A nanobody against an Alteromonas helix-turn-helix regulator

A phenylalanine, the only benzene ring in a site made of helices and a short loop, marked the surface studied here. The target was a helix-turn-helix transcriptional regulator from Alteromonas, possibly just one domain of it, and the binder was a nanobody. All structures were computed, and every effect described came from a prediction of the interface, not from measurement.

Target sequence: MQSLSHPPHPGQYFQDKYLFKGKATLTELASAMSISTTLALEFSHGLLDVDYPKAVALGRYTKTSPTFWLALQREYDEHIADFIKQVESFRPEEVVQLHNVA

Starting nanobody: QVQLVESGGALVQPGGSLRLSCAASGFTSRIYYVRWYRQAPGKEREWVAGMDAFGISTSYEDSVKGRFTISRDDARNTVYLQMNSLKPEDTAVYYCNVDSDRDYWGQGTQVTVSS

Modelled complex:
Amino acid sequence: MQSLSHPPHPGQYFQDKYLFKGKATLTELASAMSISTTLALEFSHGLLDVDYPKAVALGRYTKTSPTFWLALQREYDEHIADFIKQVESFRPEEVVQLHNVA
Amino acid sequence: QVQLVESGGALVQPGGSLRLSCAASGFTSRIYYVRWYRQAPGKEREWVAGMDAFGISTSYEDSVKGRFTISRDDARNTVYLQMNSLKPEDTAVYYCNVDSDRDYWGQGTQVTVSS
């Protein structure tokens, strides 16, 4: 059990592989996806999800298949769903008791 | 006008440390990404490190990972590159690069690592 990483959002993947390394600019991404630079920035930070049209646009721009981007989105969504279930099972009274000494 | 001014380049001994600064001014559009590149004599310019506009996510070229740290100071509108455990192979002109409404480049600062 050594992995503490989780699957990246497709936008975070694009950020790491393209935007950080200067292989793309944010304006180029926005143009390729036919969205505003504000939405492109949100995408690159995992705040705009990939649907089928976005996956096609990313695939054309990066010379990858649309299914690659859809799979990244699905894996991210599954990770988030699992995380939410873990948080909802948390029992806050145990944590609060550590602070209620006074 | 948009200006990027790098500073902090110096001659330093192997194993030494150095902090580079990139002062940004004149931007009227949002800054999306900041990056550091370097170019050694007779070589192509290579990417070293990158950071998002929020200062939350960073990425590094493998040969500098663990030794270099990119950071920012929003109050001073300045980006830094902290370089530790410097090696002769790190000798290069270091360039600041900013992704905003377009790509912007500074003029560079010389780092020399020599005994």

Residues were numbered sequentially along each chain, without an antibody numbering scheme. The phenylalanine was the target's Phe20, and at the start the binder's Tyr33, Trp47, Asp52, Ser57 and Ser59 gathered around it. Each step altered the template, meaning the best design up to that point, and was compared with it.

The first step changed glycine 50 to glutamine, and the predicted grip on the target was far looser than before. The binder's Gly50, in CDR2, had only grazed the target's Phe20, and the variant could not be placed reliably. Glycine has no side chain, so it probably left room for the ring that glutamine took away.

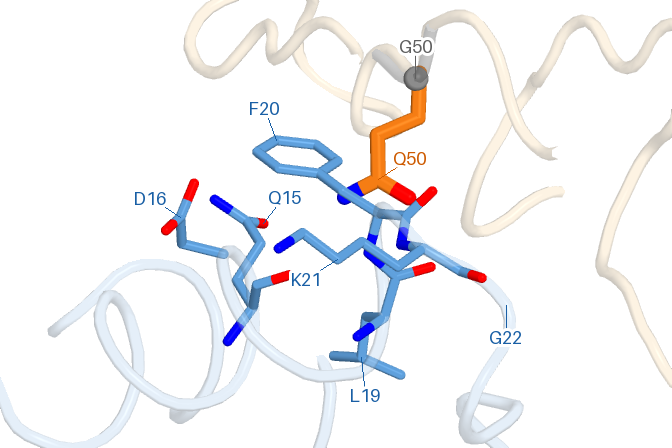
Glycine 50 to glutamine, overlaid on the template's pose near the target's Leu19, Phe20 and Lys21, with the old side chain gray, the new one orange and target residues blue. In every panel, a dashed line is a polar contact in that particular model; the description keeps to bonds found in a majority of the models.

Next came tyrosine 33 to glutamate with glycine 50 to phenylalanine, and predicted binding worsened sharply. The binder's Tyr33, in CDR1, had hydrogen-bonded to the target's Gln15 and Ser44 and rested against Gln15, Leu19 and Phe20. No dependable pose remained. Replacing that ring with a charge or crowding position 50 could each have been responsible.

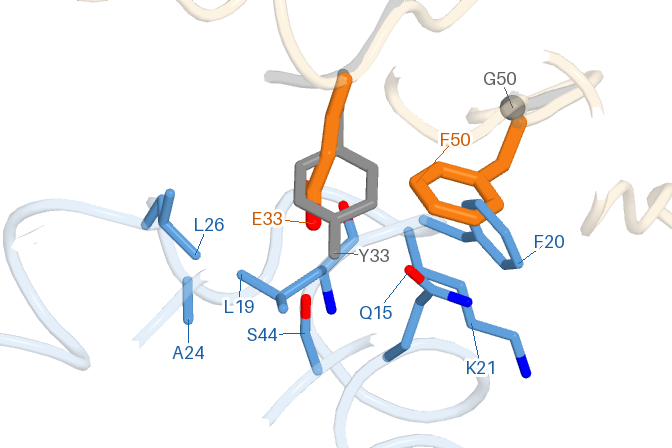
Tyrosine 33 to glutamate and glycine 50 to phenylalanine, overlaid on the template's pose near the target's Gln15, Leu19, Phe20 and Ser44.

Changing aspartate 99 to lysine seemed, in the model, to hurt binding badly. This CDR3 aspartate had lain against the target's Thr25 and hydrogen-bonded to the backbone of Leu26. A carboxylate can accept a bond from a backbone NH, whereas lysine's amine cannot, which may explain why the variant found no convincing position.

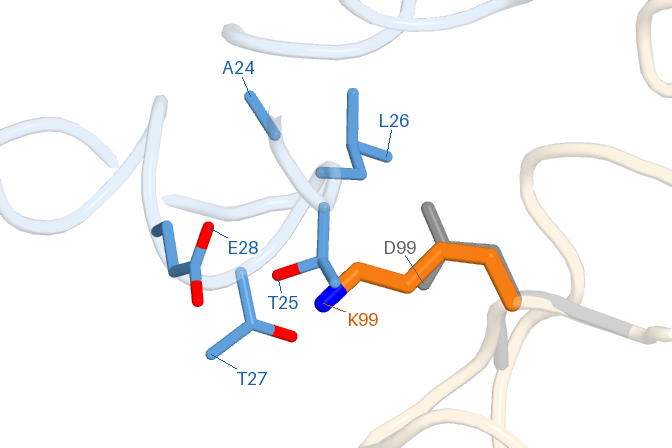
Aspartate 99 to lysine, overlaid on the template's pose near the target's Thr25, Leu26 and Thr27.

With arginine 30 to tyrosine and aspartate 103 to asparagine, the computed interaction was preserved. In the binder's CDR1, Tyr30 leaned on the target's Leu41 as arginine had, and in CDR3, Asn103 brushed Thr25 as lightly as aspartate. Neither charge appeared essential. With nothing gained, the template stayed as it was.

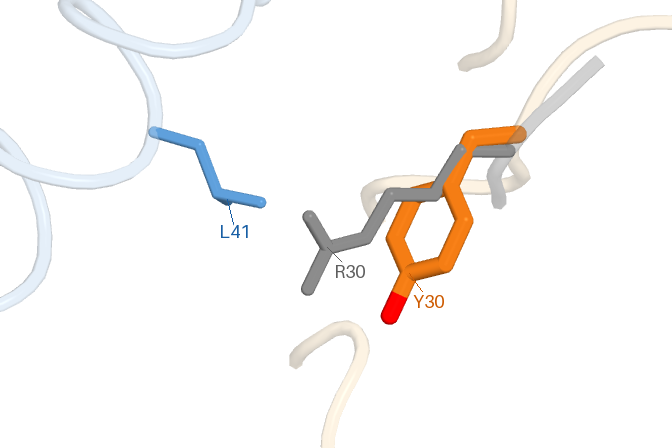
Arginine 30 to tyrosine beside the target's Leu41.

As for aspartate 99 to glycine, the binder was predicted to end up binding far worse. Glycine had no side chain to meet the target's Thr25 or the backbone of Leu26, and the pose became uncertain. Since removal hurt as lysine had, the aspartate itself was probably contributing something useful.

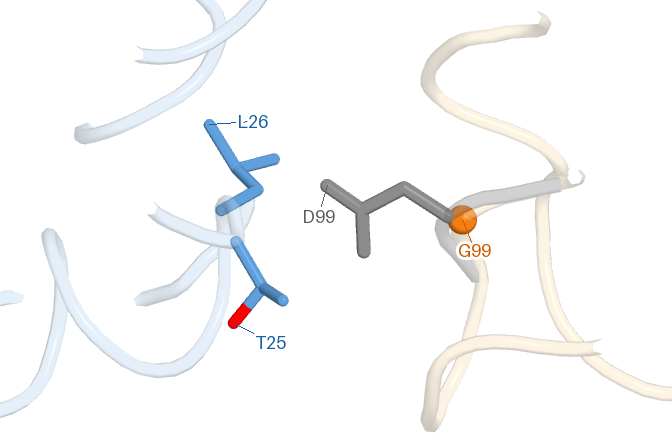
Aspartate 99 to glycine, overlaid on the template's pose near the target's Thr25 and Leu26.

Glycine 50 to arginine together with serine 100 to glycine left the modelled hold far looser than the template's. The binder's Gly50 had just reached the target's Phe20, and Ser100, in CDR3, had just reached Thr27. The variant gave no trustworthy arrangement. Crowding by arginine would fit the glutamine result, although a more flexible CDR3 could also have contributed.

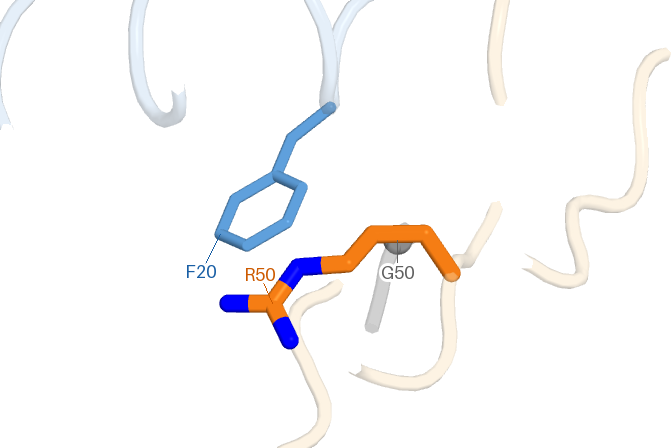
Glycine 50 to arginine beside the target's Phe20.

After tyrosine 33 to arginine and serine 100 to tyrosine, the expected grip was much weaker, with no reliable pose. Arginine can donate hydrogen bonds, but it was probably a poor substitute for an aromatic ring against the target's Leu19 and Phe20. The pair also put a bulky residue where serine had skimmed Thr27, so the cause remained unresolved.

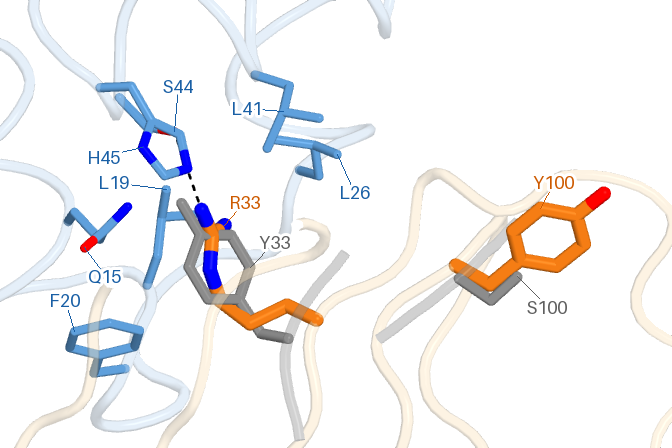
Tyrosine 33 to arginine and serine 100 to tyrosine, with the target's Gln15, Leu19, Phe20 and Ser44.

The following step changed arginine 35 to threonine, and computed binding worsened greatly. The binder's Arg35, in CDR1, had hydrogen-bonded to the backbone of the target's Leu19 and Ala24 and lain against Gly22. Arginine's long side chain ends in several donors, well suited to bridging backbone carbonyls. Threonine was presumably too short, and the variant could not be positioned with confidence.

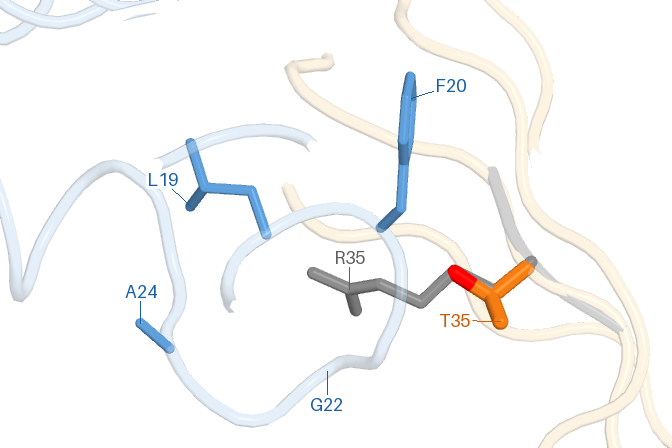
Arginine 35 to threonine, overlaid on the template's pose near the target's Leu19, Gly22 and Ala24.

Glycine 50 to leucine appeared to do severe harm to predicted binding. A hydrophobic side chain might seem a natural neighbor for the target's Phe20, yet the light contact made by glycine gave way to an unsettled pose. Polar glutamine and nonpolar leucine had now fared alike on their own, pointing to lack of space as the likely problem.

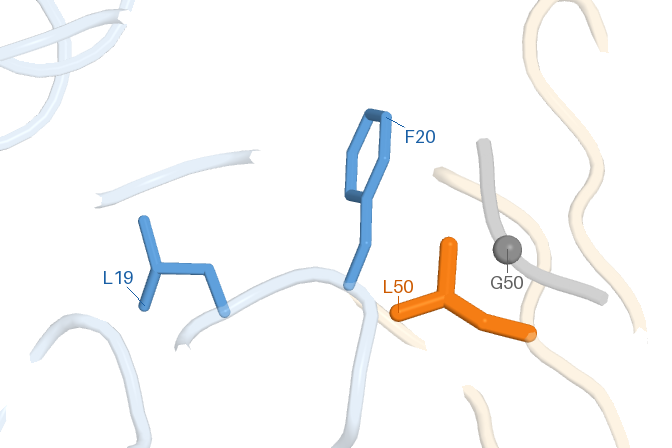
Glycine 50 to leucine beside the target's Leu19 and Phe20.

In the variant with aspartate 52 to lysine and aspartate 101 to asparagine, the modelled interaction was greatly weakened, leaving no credible pose. The binder's Asp52, in CDR2, had touched the target's Phe20 and His45 and hydrogen-bonded to the histidine, while Asp101, in CDR3, had only brushed Thr27. Losing an acceptor for His45 was the likelier explanation, though the two changes were not separated.

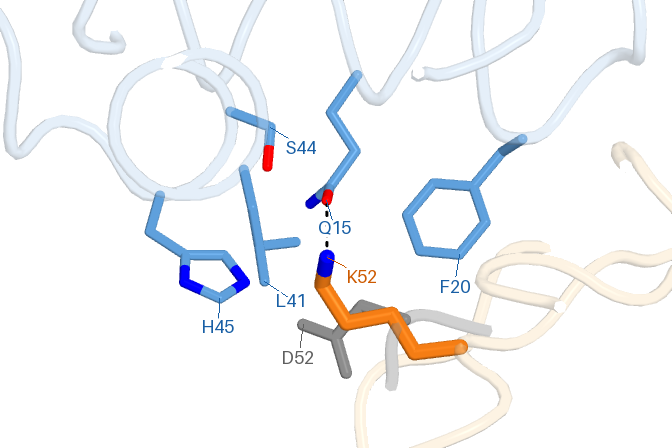
Aspartate 52 to lysine among the target's Phe20, Leu41, Ser44 and His45.

As for threonine 58 to serine, the design was predicted to bind better, and it became the template. This change removed one methyl group from the binder's CDR2. Both residues made only marginal contact with the target's Phe20, and the binder's Asp52 stopped resting against that ring. The contacts did not explain the gain.

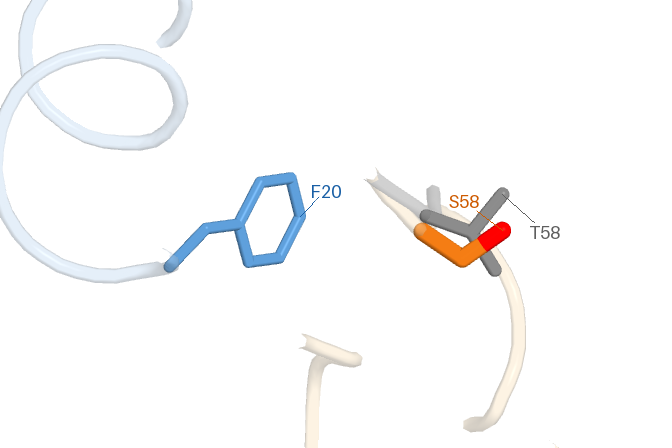
Threonine 58 to serine near the target's Phe20.

Arginine 30 to serine left the predicted hold about as it was. In the new template the binder's Arg30 only grazed the target's Leu41, and serine made no lasting contact at all. Position 30 had now tolerated both a ring and a small polar group, as might be expected at the rim of an interface. The change was not kept.

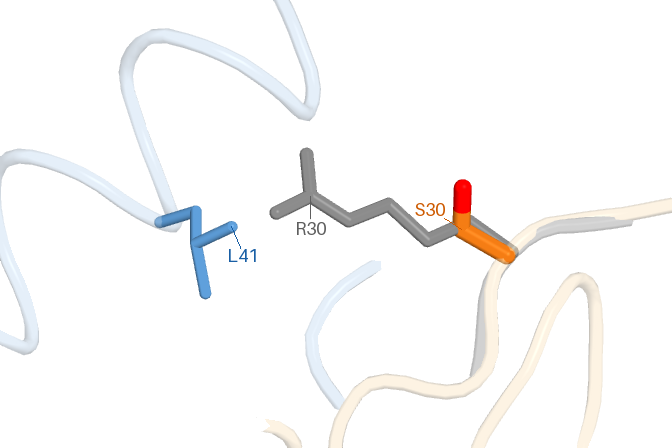
Arginine 30 to serine near the target's Leu41.

With aspartate 52 to glutamate and alanine 53 to proline, the computed grip was tighter than before, and both changes joined Ser58 in the template. Glutamate kept the hydrogen bond to the target's His45 and, being one carbon longer, also lay against His45 and Phe20. Proline met the target's Leu41, whereas alanine had made no persistent contact. Extra reach and a stiffer, more nonpolar CDR2 were both plausible benefits, but neither was tested alone.

The binder's CDR1 contacts shifted too. Tyr32 traded its hydrogen bond to the target's Thr37 for simple contact and left Leu41, while Tyr33 gained Leu26 and lost its bond to Ser44.

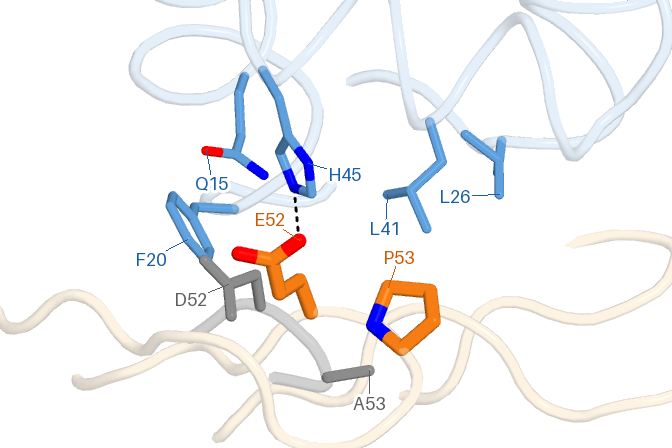
Aspartate 52 to glutamate and alanine 53 to proline, with the target's Phe20, Leu41 and His45.

When the change was arginine 35 to glycine, predicted binding fell steeply. In this template the arginine lay against the target's Phe20 as well as Gly22, and still bonded to the backbone of Leu19 and Ala24. Glycine could supply none of those side-chain contacts, and no well-defined complex emerged.

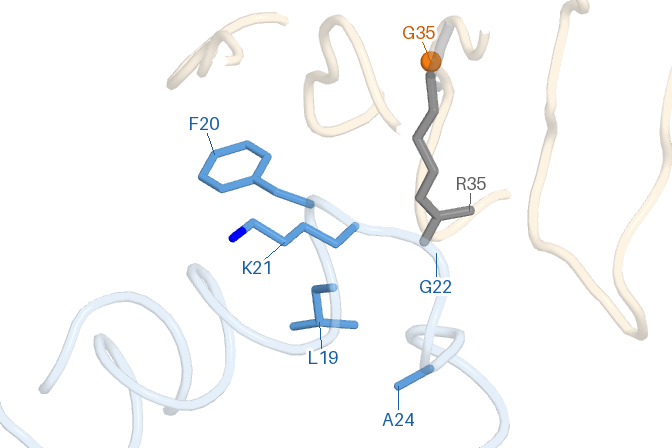
Arginine 35 to glycine, overlaid on the template's pose near the target's Leu19, Phe20, Gly22 and Ala24.

Serine 100 to threonine with aspartate 101 to proline seemed to hurt modelled binding a great deal. The binder's Ser100 by now made a backbone hydrogen bond to the target's Thr27. Thr100 scarcely reached that residue, and the backbone bond passed to Pro101. Elsewhere, the binder's Tyr33 regained its bond to Ser44 but left Leu26, and Phe54 gained contact with His45 as Glu52 ceased to lie against it. A reshaped CDR3 may have shifted the whole binder, though these exchanges did not clearly account for so large a loss.

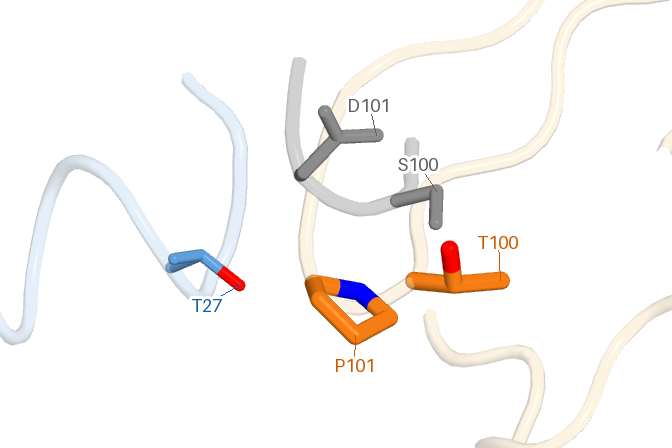
Serine 100 to threonine and aspartate 101 to proline beside the target's Thr27.

In the arginine 35 to asparagine variant, the predicted interaction was much weakened and the pose was doubtful. Asparagine can donate hydrogen bonds, but it is short and uncharged. Spanning the backbone of the target's Leu19 and Ala24 therefore seemed to demand more than polarity.

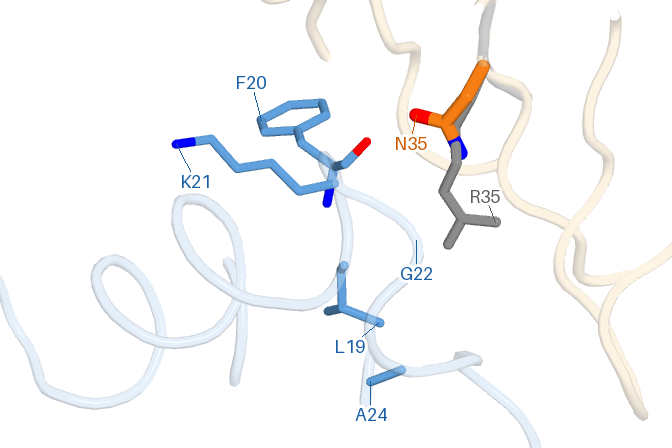
Arginine 35 to asparagine, overlaid on the template's pose near the target's Leu19, Gly22 and Ala24.

As for phenylalanine 54 to tyrosine, the binder was expected to bind about as well as before. Either ring at this CDR2 position rested on the target's Leu41, and the added hydroxyl found no hydrogen-bond partner on the target. The template kept phenylalanine.

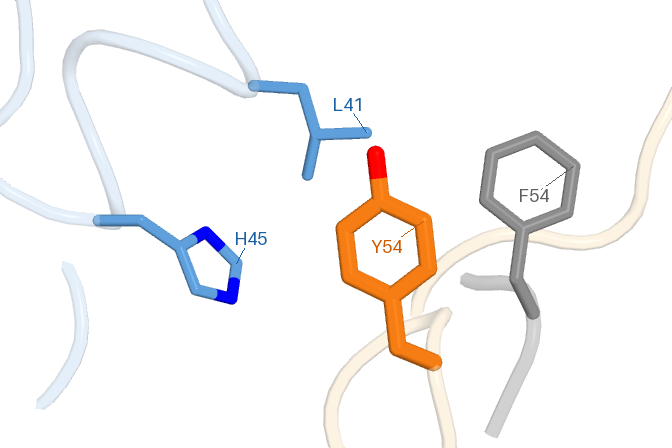
Phenylalanine 54 to tyrosine near the target's Leu41 and His45.

Tyrosine 33 to aspartate with aspartate 103 to proline left the computed hold far looser, and the binder could not be placed reliably. Its Tyr33 had bonded to the target's Gln15 and touched Gln15, Leu19, Phe20, Leu26 and Leu41, a mostly nonpolar patch that would ill suit a small acid. Asp103 had only skimmed Thr25, but proline there might also have distorted CDR3.

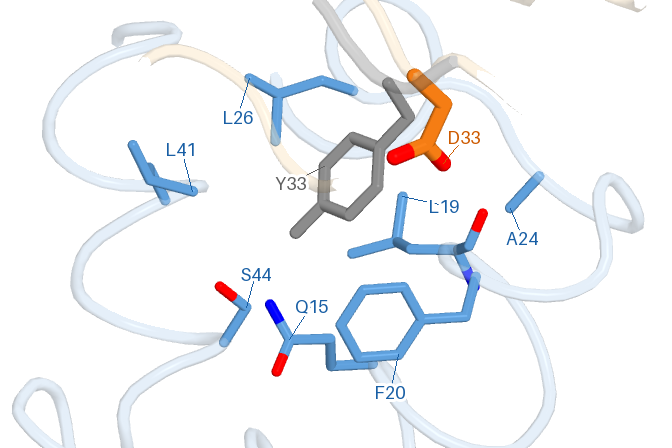
Tyrosine 33 to aspartate, overlaid on the template's pose near the target's Gln15, Leu19, Phe20, Leu26 and Leu41.

With arginine 35 to glutamine and glutamate 52 to serine, the predicted grip was again far looser, with no secure pose. Glutamine lacked arginine's reach and charge for the backbone of the target's Leu19 and Ala24, and serine was probably too short to meet Phe20 and His45 as glutamate had. Earlier single changes suggested that losing Arg35 could suffice, so the cost of serine remained unknown.

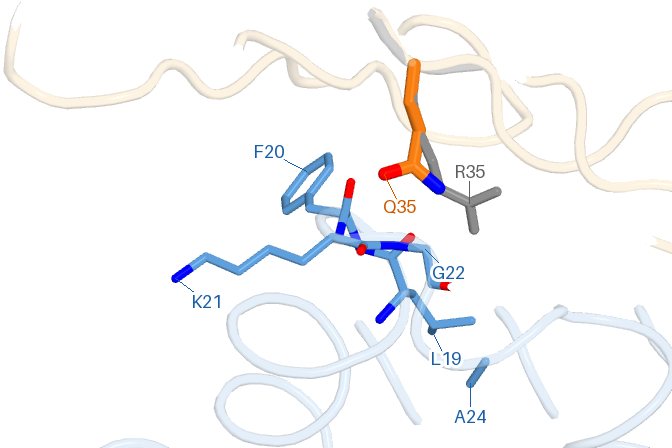
Arginine 35 to glutamine, overlaid on the template's pose near the target's Leu19, Phe20, Gly22 and Ala24.

The best design overall carried threonine 58 to serine, aspartate 52 to glutamate and alanine 53 to proline, all in CDR2. It was predicted to bind far better than the starting nanobody, and its interface was modelled with confidence.

Final nanobody: QVQLVESGGALVQPGGSLRLSCAASGFTSRIYYVRWYRQAPGKEREWVAGMEPFGISSSYEDSVKGRFTISRDDARNTVYLQMNSLKPEDTAVYYCNVDSDRDYWGQGTQVTVSS

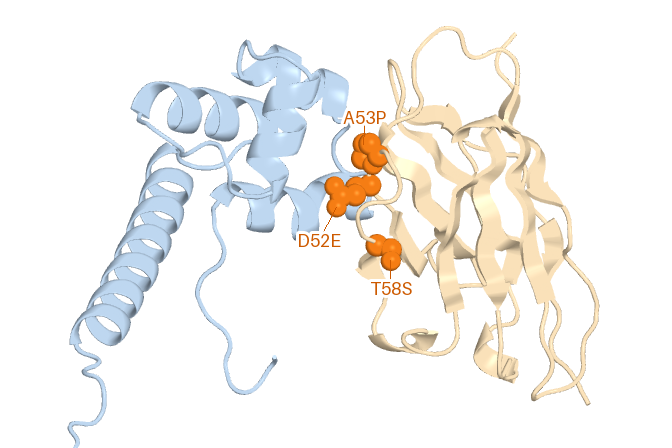
The whole final complex, with the target pale blue, the binder pale orange and the side chains that differ from the start as orange spheres.

For this target, the predictions favored a binder that surrounded Phe20 without crowding it and supplied partners for the nearby backbone. The clearest requirements were Gly50 for room, Arg35 for long-reaching donors to the backbone of the target's Leu19 and Ala24, and Asp99 as an acceptor at Leu26. An aromatic Tyr33 also appeared important on the nonpolar patch, although it was only ever changed alongside another residue. The binder's framework Trp47 and Tyr37 bonded to the backbone of Phe20 and Lys21, respectively, but were never varied.

In CDR2, the predictions favored Ser58 and the pairing of an acidic Glu52 at the target's His45 with Pro53 at Leu41. Position 54 accepted either phenylalanine or tyrosine, and position 30 was tolerant. They argued against bulk at 50, shorter residues at 35, and removing or reversing the acid at 99. Less certainly, they also argued against charges at 33, lysine at 52, and disturbing the stretch at 100 and 101 that met the target's Thr27.